# Editing a minibinder against the nitrite reductase small subunit NirD

The target is NirD, the small subunit of nitrite reductase, from Gammaproteobacteria.

Target sequence: MITTAQVAFAGSHSQIPEDPIWVSVCHVDRLVDSVGACALIDGQQVAIFKIVSLSDKRNYQLYALSNYEPHGKAHVLSRGIVGDHKGEPIVASPLYKKQYSLITGQCIDDEQFQIPVYSVKVYNDLVFIGPLKAID

Starting binder sequence: MTLEKDKTYPLIAEDEDGNEFPAEIKLFEDDDGELMVLLILDRGDEITRPMAPAENAEALQRKGIKLTPVN

The two are predicted to dock like this:
Amino acid sequence: MITTAQVAFAGSHSQIPEDPIWVSVCHVDRLVDSVGACALIDGQQVAIFKIVSLSDKRNYQLYALSNYEPHGKAHVLSRGIVGDHKGEPIVASPLYKKQYSLITGQCIDDEQFQIPVYSVKVYNDLVFIGPLKAID
Amino acid sequence: MTLEKDKTYPLIAEDEDGNEFPAEIKLFEDDDGELMVLLILDRGDEITRPMAPAENAEALQRKGIKLTPVN
């Protein structure tokens, strides 16, 4: 079965909502295991982390969050040190060592702080950053 | 226009000043099984690659950029 989709380039326009747009930022091989990178997307600094599986180096997970660290009030998260907290990947801020989940952005050490987390995909070895993930 | 999965289609993009530049569009399935539409805009000095879920492909219609199929 051939999978198809219809795309219209002109015609009726409606209100333009917040779009589910994804943008490419780099080739996945440019990311270094457990070392943060920073991309600028529509004026926002986004910290990006690649975590390579210990059991199979062909497997990795990607995480993207705002580079703004809210406790230290600076755009430094990409310089943080990656770690593990009870099986959950975290990054520790270089300023005051607050730890944030790479999955949820929630500060482990203080419930009042949370860093916005972005959706991430890979296509043709390019890393795409998409919309902010919903907060539960 | 109808896009077949994994095929690239040429477009002509036109900015608000009337300048034309090449573009391409492609439908693909991501690793999670979601159908995505990728737009490649080649302005010469930069290439941008916005993409969106196929069900929301209208979001790729950028203000100030008119897209026209080549074929």

Every structure here is a computed model of target and binder, and every binding outcome is a prediction from those models, not a measurement.

## Round 1: Leu11→Ile

The Leu11→Ile variant shows greatly reduced predicted binding. In the starting design, Leu11 sits on the binder's second strand and packs against Phe9, in a target loop. With isoleucine, the complex cannot be modelled reliably. The side chains are equally large and greasy, but isoleucine branches closer to the backbone, so shape probably matters here. The starting design remains the running best.

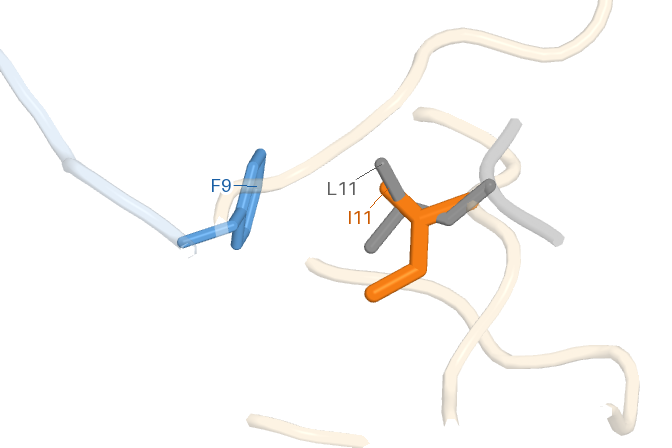
Leu11→Ile, overlaid on the earlier design's pose beside target Phe9, with the old side chain gray, the new one orange and target residues blue. Dashes in these pictures mark polar contacts in a single prediction; only those that persist from model to model count as bonds in the text.

## Round 2: Asp30→Glu

Modelling places Asp30→Glu below the running best. Asp30, on the binder's third strand, forms a salt bridge with target Lys121. Glutamate keeps the negative charge but adds a methylene, which may suit the local spacing less well. The variant has no dependable pose in which to check this, and Asp30 stays.

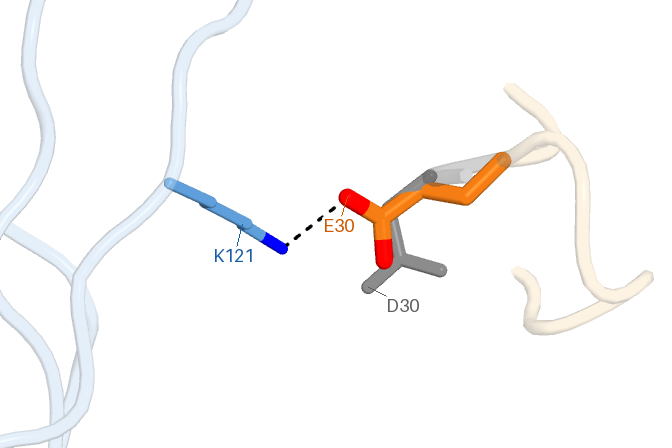
Asp30→Glu, shown with target Lys121.

## Round 3: Gln61→Trp

If Gln61→Trp were made, binding would be expected to improve. Gln61, on the binder's helix, hydrogen-bonds to the backbone of target Ala8 and rests against Phe9. Tryptophan, whose ring NH can also donate a hydrogen bond, preserves these interactions and packs against target Val7 and Ala8 as well.

Nearby, binder Leu60 gains contact with target Ile21 and binder Arg62 forms a salt bridge with target Asp19, while binder Ala57 leaves Val7. The likely benefit is that more nonpolar surface is covered without giving up the backbone hydrogen bond. Trp61 is carried forward.

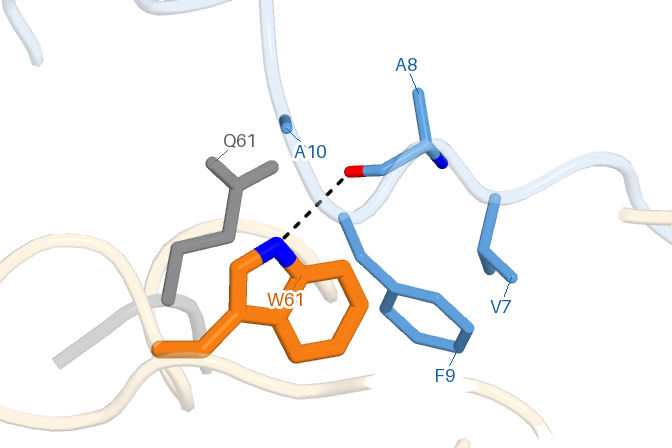
Gln61→Trp, shown with target Val7, Ala8, Phe9 and Ala10.

## Round 4: Met51→Ile

The binder with Met51→Ile is predicted to bind less tightly than the running best. Met51, on the fifth strand, makes a backbone hydrogen bond with target Trp22 and packs against Trp22, Lys121 and Phe128. Isoleucine keeps all of this except the Lys121 contact.

Binder Met36 also loses touch with Trp22, and binder Leu38 with target Tyr123 and Phe128. With these particular neighbours, the shorter, branched side chain seems to leave the aromatic patch less well covered. The edit is dropped.

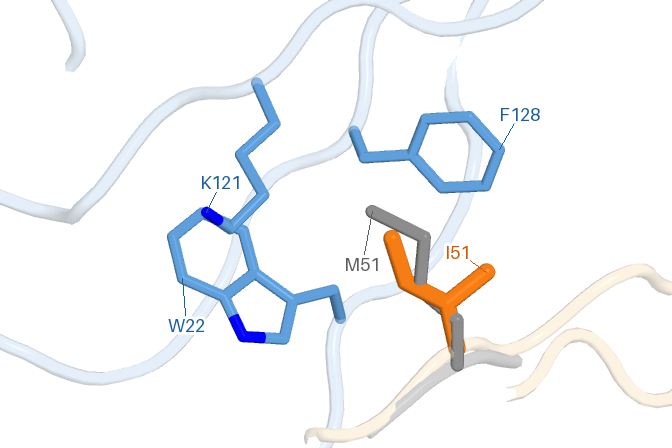
Met51→Ile, shown with target Trp22, Lys121 and Phe128.

## Round 5: Asn56→Tyr

Asn56→Tyr leaves the design a much weaker binder in the prediction. Asn56 lies in a binder loop, against target Pro20. Aromatic rings often stack well on proline, yet this variant finds no trustworthy placement on the target. The loop may lack room for a ring, or may depend on asparagine for its shape. Asn56 stays.

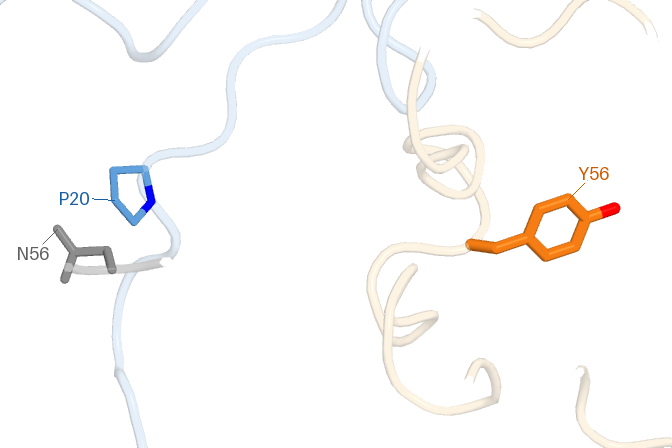
Asn56→Tyr, overlaid on the earlier design's pose beside target Pro20.

## Round 6: Phe28→Ala + Ala52→Tyr

For Phe28→Ala + Ala52→Tyr, computed binding deteriorates sharply relative to the running best. Phe28, on the binder's third strand, packs against target Tyr123, while Ala52, on the fifth, only grazes target Pro20 and Trp22. The variant's pose is uncertain. Removing an aromatic contact could hurt, as could adding bulk near the paired strands, and this round cannot separate the two. Neither edit is kept.

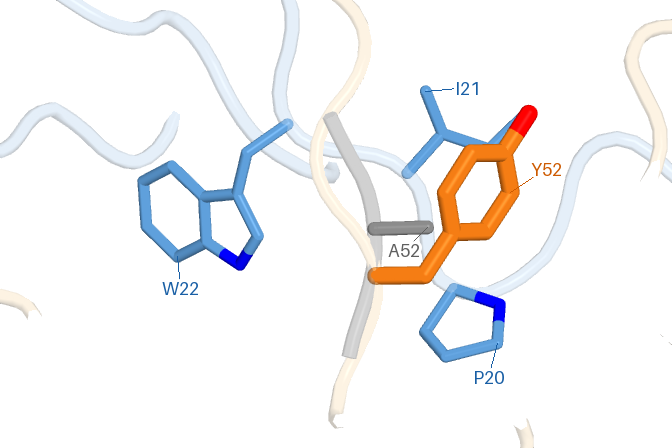
Ala52→Tyr, shown with target Pro20, Ile21 and Trp22.

## Round 7: Leu67→Arg

The Leu67→Arg variant shows a large fall in predicted binding. Leu67, on the sixth strand, joins binder Met1, Leu11, Ile25, Trp61 and Pro69 in surrounding target Phe9. No reliable complex emerges with arginine. Burying a charge is costly, so this hydrophobic cluster probably needs leucine's nonpolar bulk. Leu67 stays.

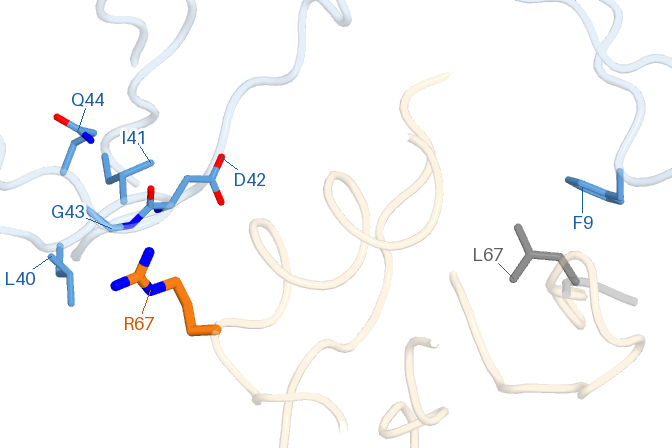
Leu67→Arg, overlaid on the earlier design's pose with target Phe9 and the stretch from Leu40 to Gln44.

## Round 8: Lys26→Thr + Arg49→Val + Leu67→Ala

Modelling puts Lys26→Thr + Arg49→Val + Leu67→Ala far below the running best. Binder Lys26, on the third strand, hydrogen-bonds to target Tyr123. Arg49, on the fifth, lies against target Leu126, and Leu67 touches Phe9. Each replacement is shorter and might fail to reach its partner, but the model settles on no convincing pose and no single edit can be blamed. All are discarded.

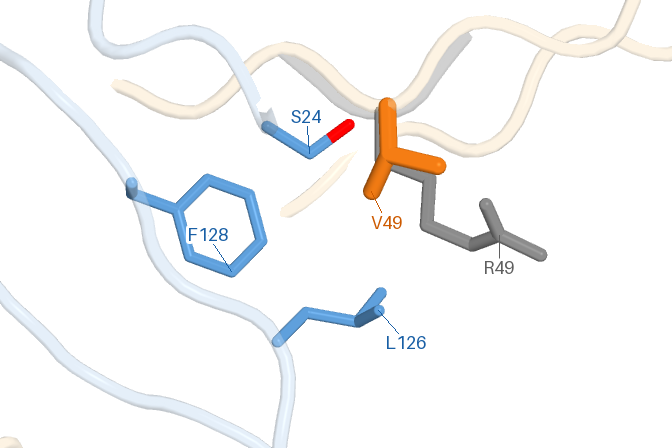
Arg49→Val, shown with target Ser24, Leu126 and Phe128.

## Round 9: Leu11→Trp + Asp32→Gln + Glu58→Leu

If Leu11→Trp + Asp32→Gln + Glu58→Leu were made, binding would be expected to suffer badly. In the running best, Leu11 contacts target Phe9, loop residue Asp32 pairs with target Lys121, and Glu58 on the helix just brushes target Ser12 and Ser14. The variant cannot be positioned with confidence. Crowding around Phe9 would fit the sensitivity of position 11 in round 1, though removing the acidic residues may also matter. The running best is unchanged.

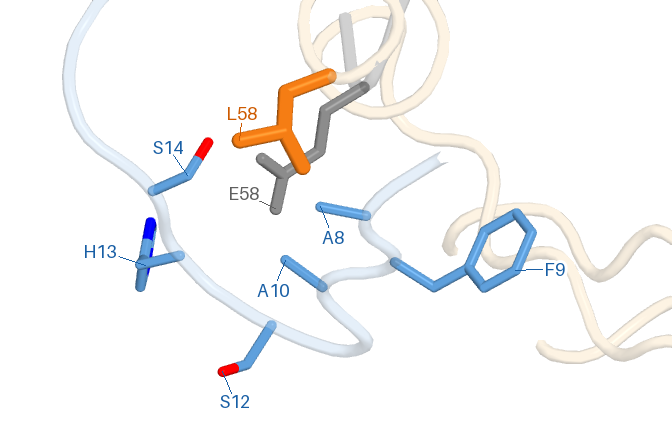
Glu58→Leu, shown with target Ala8 to Ala10 and Ser12 to Ser14.

## Round 10: Glu4→Asn + Arg62→Phe

The binder with Glu4→Asn + Arg62→Phe is predicted to bind far less tightly than the running best. Glu4, on the first strand, packs against target Ile2. Arg62, in the loop after the helix, lies on target Ile16 and forms a salt bridge with Asp19. Phenylalanine cannot make that bridge, and asparagine is a poorer strand former than glutamate. Either could contribute, but the modelled pose is too uncertain to tell. Both edits are dropped.

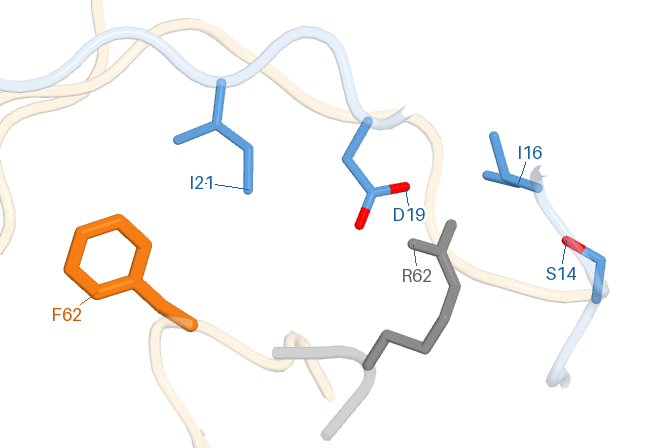
Arg62→Phe, overlaid on the earlier design's pose with target Ser14, Ile16, Asp19 and Ile21.

## Round 11: Asp30→Glu

Asp30→Glu, now tried alongside Trp61, leaves the design a much weaker binder by prediction. This time the contacts can be read: Glu30 keeps the salt bridge with target Lys121 and also packs against it. However, binder Glu34 loses its own bridge to Lys121, Met51 trades contact with Lys121 for target Tyr123, and Met36 leaves target Trp22.

The longer acid appears to unsettle its neighbours. Glutamate has now fared worse in both backgrounds, and Asp30 stays.

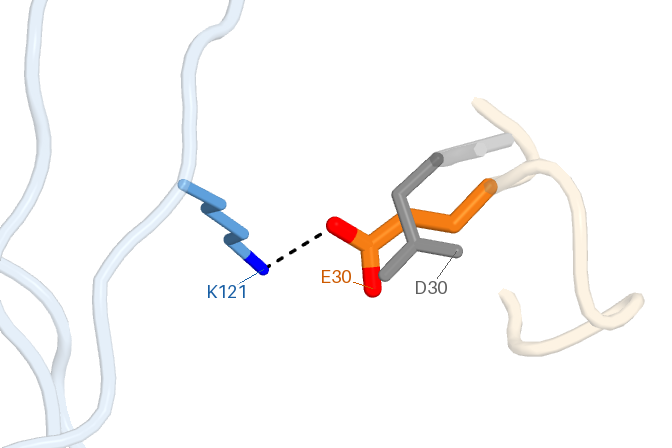
Asp30→Glu in the Trp61 design, shown with target Lys121.

## Round 12: Lys5→Leu + Arg49→Tyr

For Lys5→Leu + Arg49→Tyr, computed binding improves on the running best. At loop position 5, leucine keeps lysine's packing and backbone hydrogen bond with target Thr3. At position 49, arginine packs only on target Leu126, whereas tyrosine also covers Ser24 and Phe128.

Elsewhere, binder Ala59 shifts from target Asp19 to Pro20, and binder Lys63 gains a salt bridge with Asp19 and contact with Ile21. A flat ring plausibly suits the largely nonpolar surface at Leu126 and Phe128, although neither edit is tested alone. Both are carried forward.

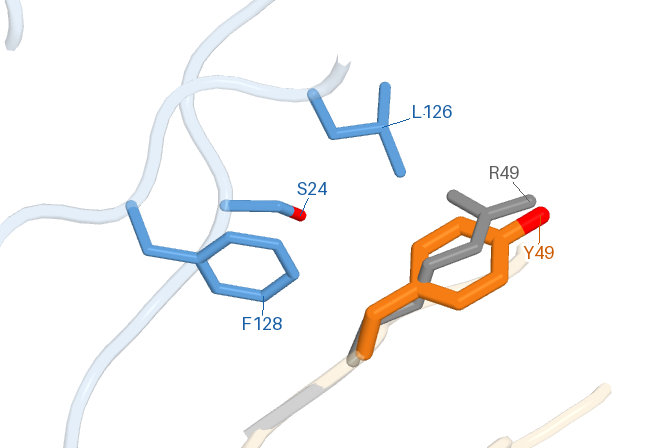
Arg49→Tyr, shown with target Ser24, Leu126 and Phe128.

## Round 13: Met51→Ile + Trp61→Gln

The Met51→Ile + Trp61→Gln variant shows far weaker predicted binding and yields no dependable model of the complex. It shortens the side chain facing target Trp22, Lys121 and Phe128, and removes the ring covering target Val7, Ala8 and Phe9. The result agrees with rounds 3 and 4, without revealing each edit's share. Neither is kept.

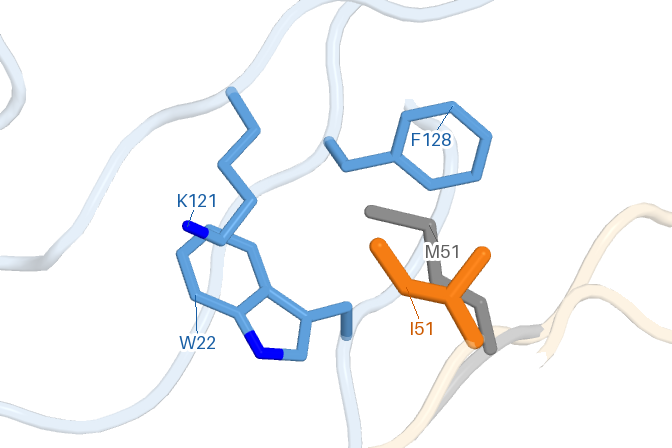
Met51→Ile, shown with target Trp22, Lys121 and Phe128.

## Round 14: Met1→Asp + Lys26→His

Modelling ranks Met1→Asp + Lys26→His far below the running best. Like methionine, binder Asp1 makes a backbone hydrogen bond with target Val7 and touches Phe9. His26 keeps the hydrogen bond to target Tyr123 and adds packing against it.

Binder Glu58 gains a hydrogen bond to the backbone of target Ala8. Meanwhile, binder Asp32 and Lys63 lose their salt bridges to target Lys121 and Asp19, and Ala59 leaves Pro20. These changes do not clearly explain so large a drop. One possibility is that a carboxylate beside Phe9 is unfavorable even though the residues still touch. The edits are discarded.

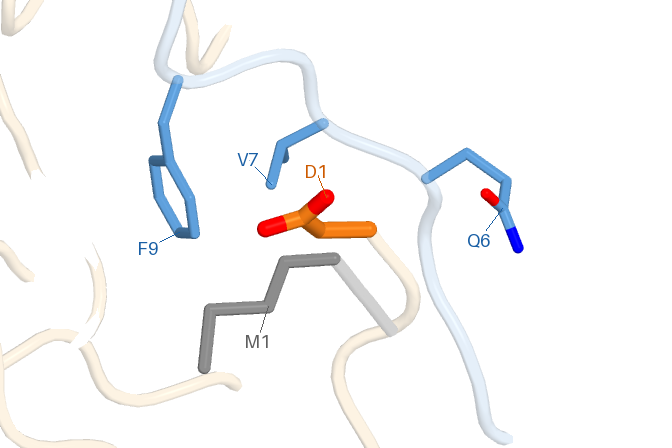
Met1→Asp, shown with target Gln6, Val7 and Phe9.

## Round 15: Leu3→Thr + Phe28→Ser + Met51→Asn

If Leu3→Thr + Phe28→Ser + Met51→Asn were made, binding would be expected to weaken severely. Leu3, on the binder's first strand, pairs through its backbone with target Ala5 and packs on Val7. Phe28 meets target Tyr123, and Met51 covers Trp22 and Phe128. With small polar residues at these positions, no credible pose is found. Lost hydrophobic packing is the likely cause, and the running best stands.

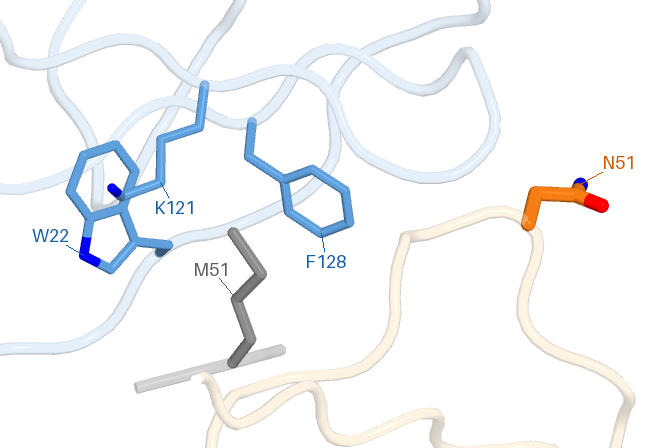
Met51→Asn, overlaid on the earlier design's pose with target Trp22, Lys121 and Phe128.

## Round 16: Ile40→Thr + Pro50→Met + Met51→Ile

The binder with Ile40→Thr + Pro50→Met + Met51→Ile is predicted to bind more tightly than the running best. Position 40, on the fourth strand, has no consistent target contact before or after. Pro50 only skims target Ile21 and Trp22, whereas Met50 packs on Val23. Ile51 keeps the backbone hydrogen bond with Trp22 and the packing on Trp22 and Phe128, but leaves Lys121.

Binder Tyr49 now makes backbone hydrogen bonds with target Ser24, and Ala59 regains contact with Asp19. The gain comes despite binder Asp32 and Glu34 losing their bridges to Lys121, and Leu38 leaving Phe128.

Proline lacks a backbone NH and fits poorly in a regular strand, so replacing it may let the binder's fifth strand pair further along the target's. Isoleucine favors strands and may suit this new setting, although it hurts on its own in round 4. The credit belongs to the combination, and all three edits are carried forward.

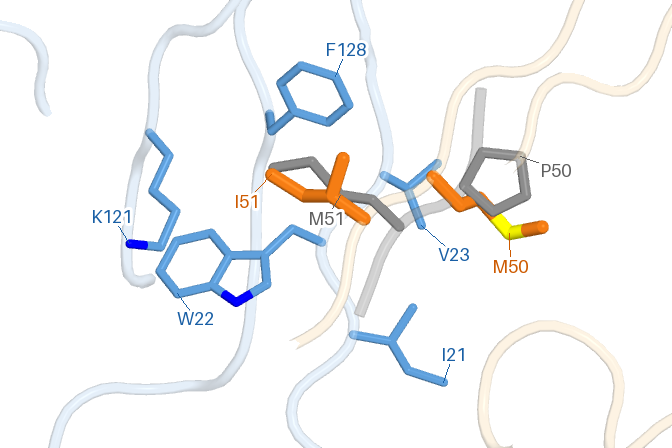
Pro50→Met + Met51→Ile, shown with target Ile21, Trp22, Val23, Lys121 and Phe128.

## Round 17: Thr2→Val

Thr2→Val leaves the design about as good a binder, according to the prediction. Thr2, on the first strand, packs against target Thr4 and hydrogen-bonds to Gln6. Valine has a similar shape without the hydroxyl, so it keeps the packing and loses the hydrogen bond, which apparently contributes little. With no clear gain, Thr2 stays.

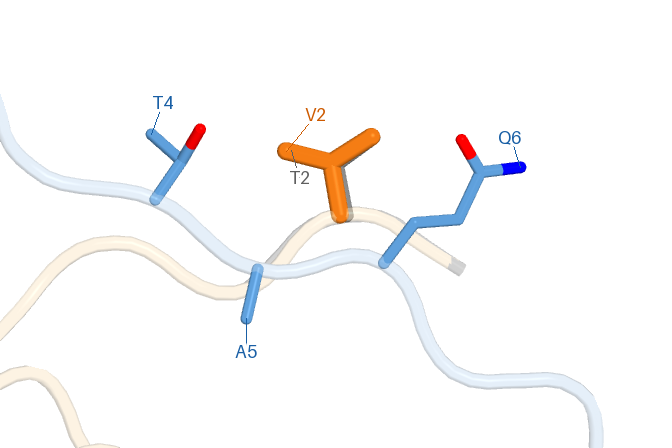
Thr2→Val, shown with target Thr4, Ala5 and Gln6.

## The final design

The overall best is the design from round 16, which differs from the start by Lys5→Leu + Ile40→Thr + Arg49→Tyr + Pro50→Met + Met51→Ile + Gln61→Trp. Its interface is modelled with confidence, and its predicted binding is far better than the starting design's.

Final binder sequence: MTLELDKTYPLIAEDEDGNEFPAEIKLFEDDDGELMVLLTLDRGDEITYMIAPAENAEALWRKGIKLTPVN

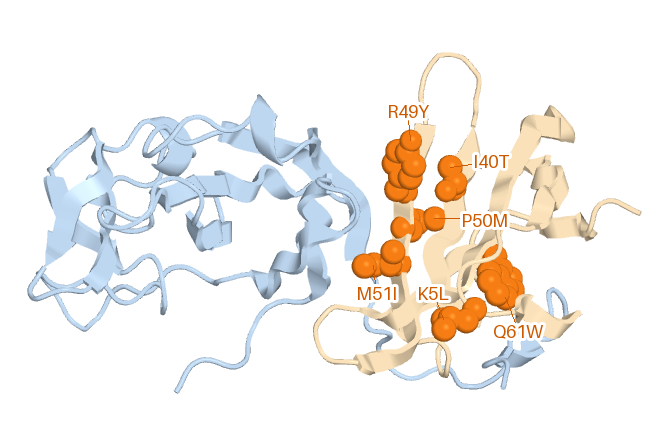
The whole final complex, with the target pale blue, the binder pale orange and the side chains that differ from the start as orange spheres.

## What this target wants from a binder

The predictions favor a binder that pairs backbone to backbone with two stretches of the target. Binder positions 1, 3 and 5 run along target Val7, Ala5 and Thr3, while positions 49 and 51 pair with Ser24 and Trp22. On the latter strand, the models prefer Tyr49, Met50 and Ile51 together, with a ring over target Leu126 and Phe128 and nonpolar side chains on Val23 and Trp22.

They also favor a snug hydrophobic enclosure for target Phe9, built from binder Met1, Leu11, Ile25, Trp61, Leu67 and Pro69. The best evidence is for leucine at 11 and 67, and for tryptophan at 61, which combines broad packing with a hydrogen bond to the target backbone.

Around the edges, the predictions support the short acid Asp30 for target Lys121 and the small polar Asn56 beside target Pro20. Binder Phe28 against Tyr123 and Arg62 against Asp19 also look worth keeping, though they are only ever changed alongside other residues. Position 2 accepts threonine or valine.

The models argue against placing charge beside target Phe9, reshaping binder Leu11, lengthening Asp30, putting tyrosine at 56, or swapping several hydrophobic contacts for small polar residues. They also warn against judging a side chain apart from its neighbours: Ile51 is predicted to weaken binding when introduced alone, yet it belongs to the best design.